Scientist: The target is CcmA, an integral membrane protein involved in cell shape determination, from Cyclobacteriaceae.

Target sequence: MWTKETKIQAEMEMANSTSVFAPGLTIKGDIEAVSDIRIEGDVCGDVSTPKKVIIGISGNVEGDIKASEICVMGKVLGDVIVEGLARFTAEAKMRGKVYSEKIEIESGADMEVMVAKYKTYLNLEKENQTALHKSNPLINERLFDQPMAKMGE

Starting minibinder sequence: GRSEEERERTTVVEFLEDDILVVTIPKKQEVKLKVKGDTVTLKILPPGDLYMVIKIEEASDVEVSRDENGGLVIRMKVTGNIFVYFEPVGAEQ

Colleague: Every structure and outcome here reflects a prediction model's view of the interface, not a laboratory measurement.

Scientist: Round one is F15V, in the binder's first strand. What happens?

Colleague: Predicted affinity decreases sharply. Binder Phe15 makes a backbone hydrogen bond with target Glu101 and lies against target Val115, Ala116 and Lys117. With valine, the binder cannot be placed reliably, probably because the small side chain cannot cover that patch. The starting design remains our reference, the best so far.

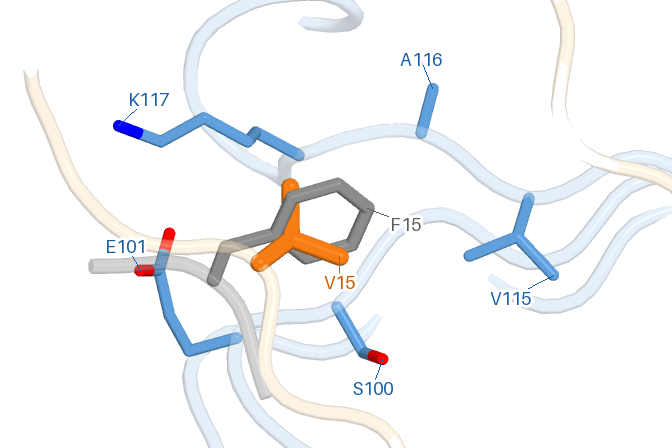
F15V near target Glu101, Val115, Ala116 and Lys117, with the old side chain gray, the new one orange and target residues blue. Dashes in these pictures mark polar contacts in a single prediction; the discussion ignores those that don't recur across predictions.

Scientist: What about T10N in strand 1 together with Y85T in strand 8?

Colleague: The modelled interaction gets much weaker. In the reference, binder Thr10 touches target Glu104 and Ile105, and binder Tyr85 rests on target Glu112. Both edits remove nonpolar surface, but the variant has no dependable docking, and neither can be blamed alone. Both are dropped.

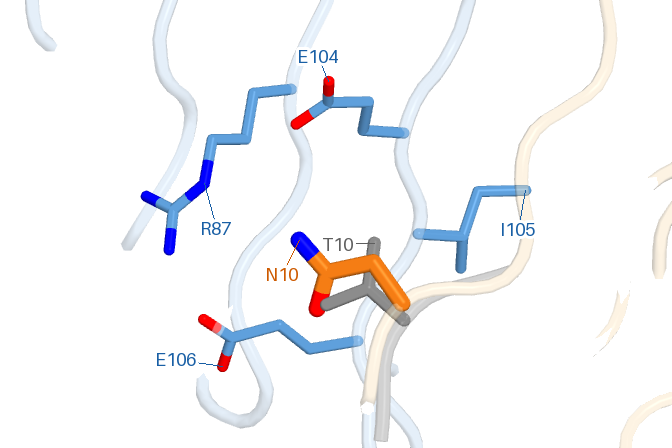
T10N with target Arg87, Glu104, Ile105 and Glu106.

Scientist: And E6Y in helix 1, with E14R in strand 1?

Colleague: That pair is predicted to diminish binding, so the reference stays. Binder Glu6 forms a salt bridge with target Arg87, which tyrosine cannot do. Binder Glu14 lies against target Lys102, where arginine would bring positive charges together. Either could matter, though the variant's placement is too uncertain to tell.

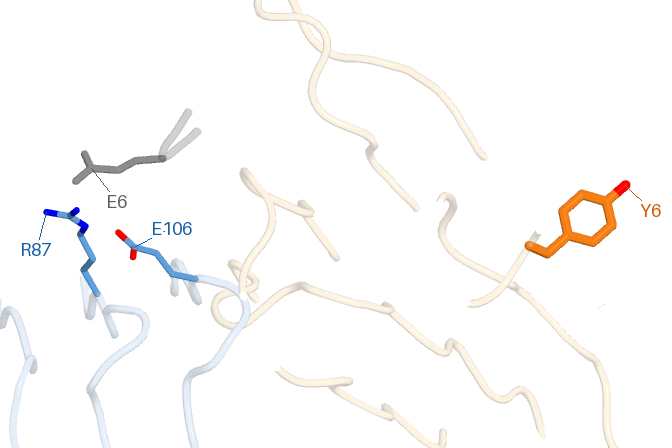
E6Y, laid onto the earlier design's pose, with target Arg87 and Glu106.

Scientist: Round four is V84I, in strand 8.

Colleague: Predicted affinity increases. Like valine, binder Ile84 touches target Ile105 and Val113 and hydrogen-bonds to the latter's backbone. It also reaches target Val115, so the extra carbon seems to fill out a hydrophobic patch while preserving strand pairing. This becomes the reference.

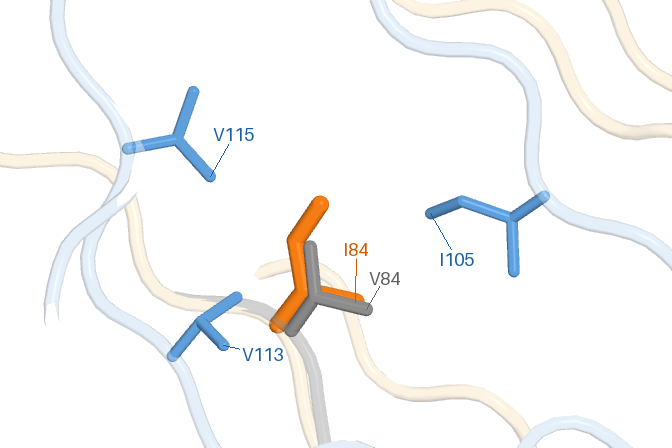
V84I with target Ile105, Val113 and Val115.

Scientist: How do V12I in strand 1 and G71N in strand 7 fare together?

Colleague: The modelled interaction gets stronger, and both are carried forward. The contacts don't show why: binder residue 12 lies against target Lys102 before and after, and binder residue 71 has no consistent target partner in either form. I can't divide the credit.

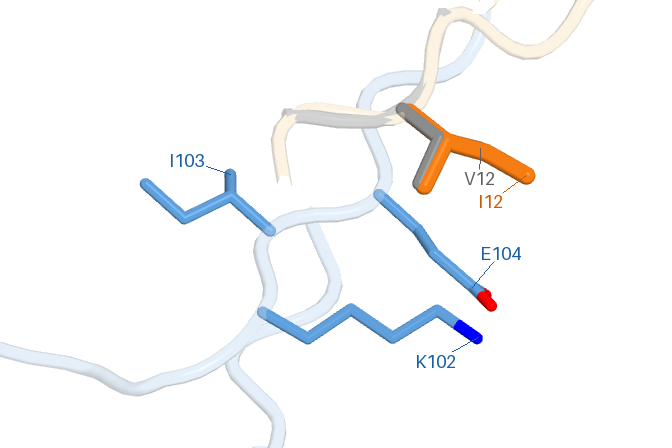
V12I with target Lys102, Ile103 and Glu104.

Scientist: Next comes I12W, paired with I82V in strand 8.

Colleague: This variant is predicted to bind far worse and is set aside. Binder Trp12 keeps target Lys102 and adds Glu104, while binder Val82 retains the backbone bond and packing with target Val115. Nearby, binder Glu14 gains a salt bridge to target Lys102, and binder Phe15 stops leaning on target Glu101. Added contacts evidently don't guarantee improvement, and this round cannot separate the edits.

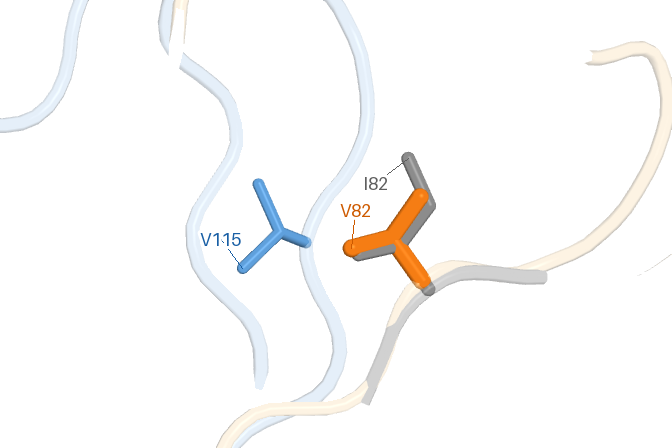
I82V with target Val115, the old binder laid onto the new pose.

Scientist: What do two loop edits, D19G and A91E, do?

Colleague: Predicted affinity is about unchanged, so neither is kept. Glycine gives up binder Asp19's salt bridge with target Lys117, while the backbone of binder Leu16 gains a hydrogen bond to that lysine, perhaps compensating. Binder residue 91 makes no lasting contact either way.

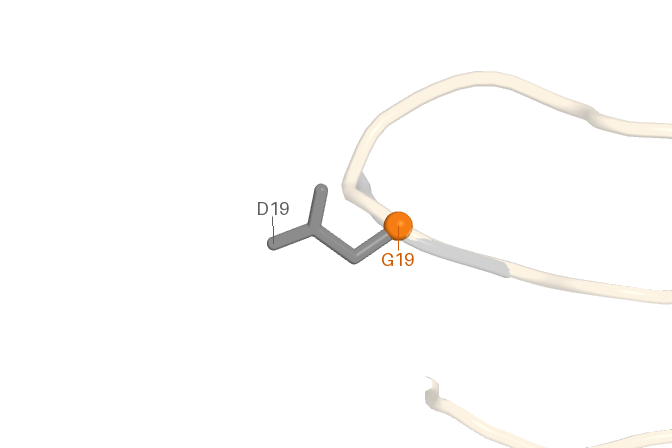
D19G, the old binder laid onto the new pose, with no target residue close enough to draw.

Scientist: Round eight is P46Q, in strand 4.

Colleague: It is predicted to diminish binding greatly. Binder Pro46 only grazes target Ser107, yet with glutamine the binder docks differently and the new side chain finds no regular partner. Proline restricts the backbone, so its role here may be to shape the binder. The reference stands.

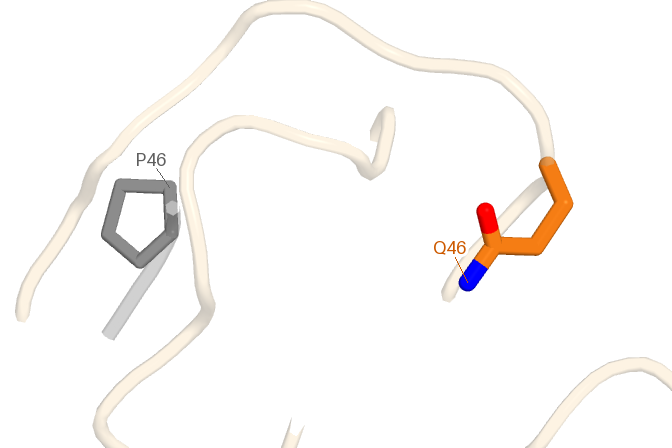
P46Q, the old binder laid onto the new pose, with no target residue within drawing range.

Scientist: And R2L, in the binder's N-terminal loop?

Colleague: That is predicted to boost binding. Binder Arg2 has no persistent contact in the reference, although in the starting design it bridges to target Glu104 while crowding the like-charged target Arg87. Leucine settles against both, plausibly using their nonpolar stems without charge repulsion. Binder Thr10 also regains contact with target Ile105. Leu2 joins the reference.

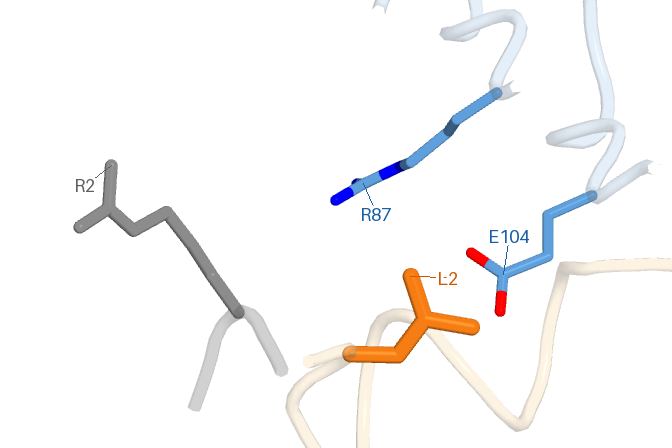
R2L with target Arg87 and Glu104, the old binder laid onto the new pose.

Scientist: Back in strand 1, what does V13L do?

Colleague: The modelled interaction gets far weaker. Binder Val13 pairs backbone to backbone with target Ile103; with leucine, that bond disappears and the binder sits differently. Valine's branching next to the backbone favors strands, which may be what this pairing needs. Valine stays.

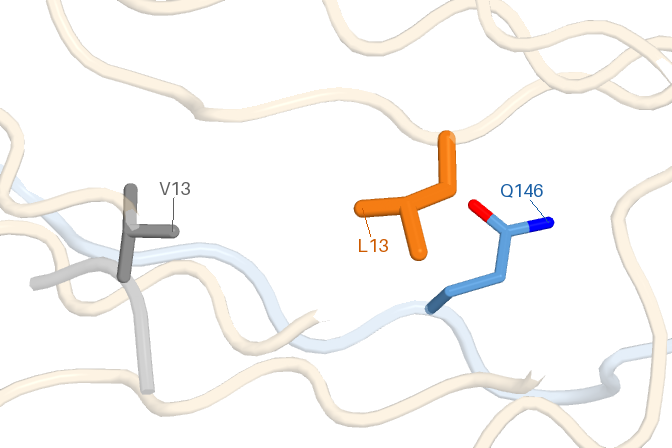
V13L with target Gln146, the old binder laid onto the new pose.

Scientist: Round eleven takes I82V by itself.

Colleague: Predicted affinity decreases steeply, so Ile82 stays. Binder Val82 still touches target Val115 and bonds to its backbone, though binder Phe86 loses touch with target Asp110. That hardly explains so large a drop; perhaps the shorter side chain fits less snugly. This edit could account for round six, leaving the tryptophan's own effect unknown.

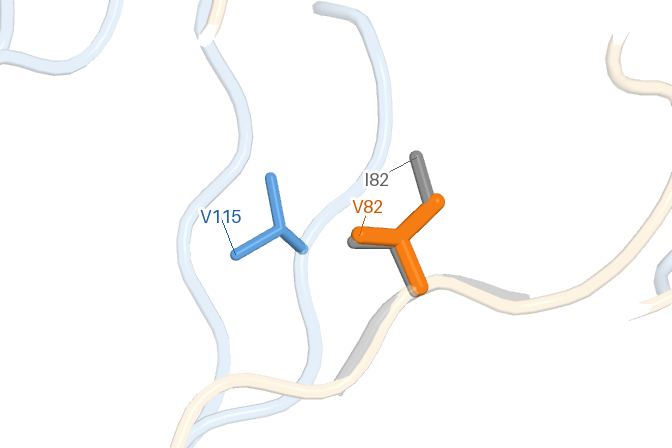
I82V beside target Val115, with the old binder overlaid on the new pose.

Scientist: How about T11M, in strand 1?

Colleague: The design is predicted to bind about as well as before. Binder Met11 preserves threonine's backbone hydrogen bond with target Ile105 and adds packing against it. The backbone bond seems to be what counts here, and the edit isn't adopted.

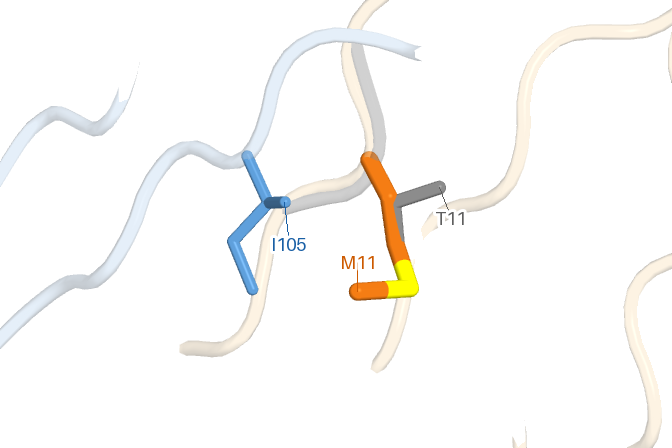
T11M with target Ile105.

Scientist: And F83Y, in strand 8?

Colleague: The modelled interaction holds roughly steady. Either ring rests against target Met114, and the added hydroxyl gains no new partner, suggesting that the ring does the work. The reference keeps Phe83.

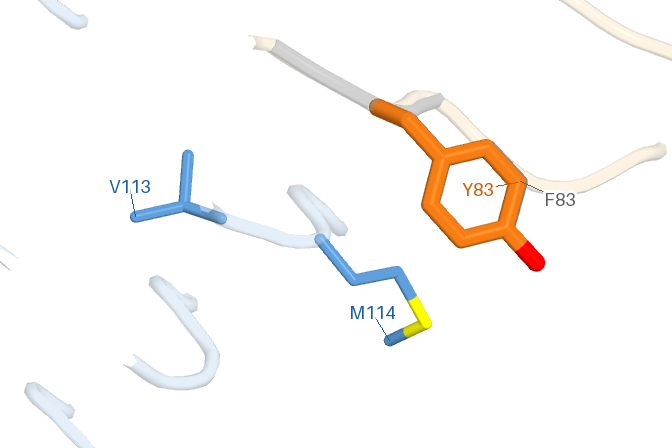
F83Y with target Val113 and Met114.

Scientist: Round fourteen is T10E, in strand 1.

Colleague: This one is predicted to bind much worse. Binder Thr10 lies against target Glu104 and Ile105. Glutamate forms a salt bridge with target Arg87, but sits close to the negative target Glu104 and Glu106. The bridges from binder Glu6 to target Arg87 and from binder Arg9 to target Glu106 vanish, and binder Leu2 leaves target Glu104. The new charge apparently disrupts more than it adds, so threonine stays.

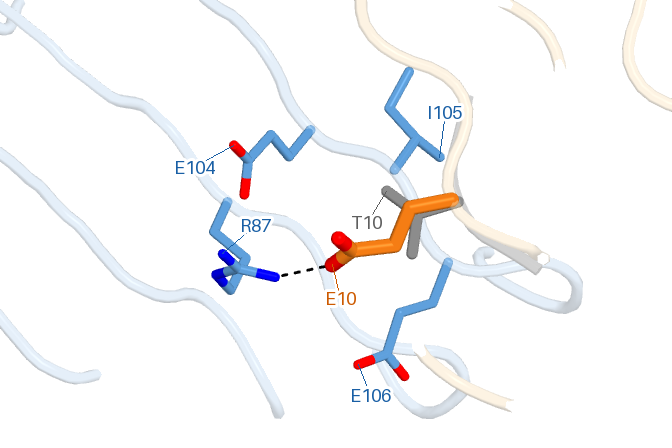
T10E with target Arg87, Glu104, Ile105 and Glu106.

Scientist: What happens when P46Q is combined with F86P, in strand 8?

Colleague: Predicted affinity increases, and both edits are kept. Binder Phe86 covers target Ala109, Asp110 and Met111, whereas Pro86 meets target Glu112. Binder Gln46 now hydrogen-bonds to the backbone of target Gly108, binder Pro47 nestles against that glycine, and binder Gln29 bonds to target Ser107. In exchange, binder Ile84 loses target Ile105, and binder Tyr85 loses target Glu112. Since P46Q alone fares badly on an earlier reference, its effect seems to depend on context. Pro86 may let the target's loop settle differently, but no variant isolates it.

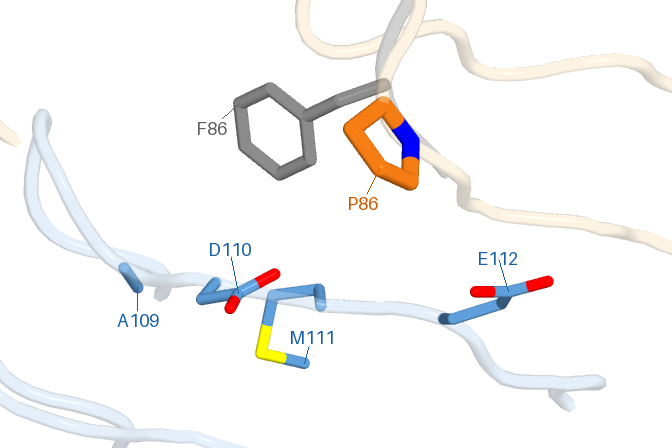
F86P with target Ala109, Asp110, Met111 and Glu112.

Scientist: Which design is best overall?

Colleague: That one, which is predicted to bind far better than the start. It carries R2L, V12I, P46Q, G71N, V84I and F86P.

Its sequence is: GLSEEERERTTIVEFLEDDILVVTIPKKQEVKLKVKGDTVTLKILQPGDLYMVIKIEEASDVEVSRDENGNLVIRMKVTGNIFIYPEPVGAEQ

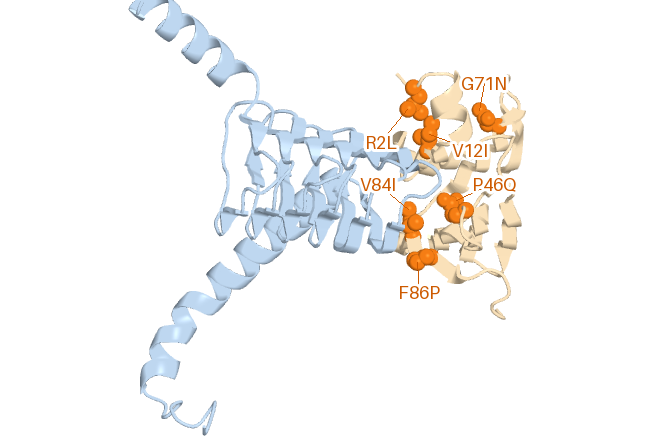
The whole final complex, with the target pale blue, the binder pale orange and side chains that differ from the start as orange spheres.

Scientist: So what does this target want from a binder?

Colleague: The predictions favor backbone pairing along two strands: binder residues 11, 13 and 15 with target Ile105, Ile103 and Glu101, and binder residues 82 and 84 with target Val115 and Val113. They favor well-fitted hydrophobic side chains there, with binder Phe15, Ile82 and Ile84 gathered around target Val115, and valine at binder position 13. Binder position 11 accepts threonine or methionine, and 83 accepts phenylalanine or tyrosine.

Around target Arg87, Glu104 and Glu106, they prefer a binder with nonpolar Leu2, small neutral Thr10, and salt bridges from Glu6 and Arg9. Near the target's Gly108 loop, binder Gln46 is favored in company with Pro86. They argue against shrinking binder residues 15 or 82, leucine at 13, a negative charge at 10, and judging an edit by its new contacts without checking what it displaces.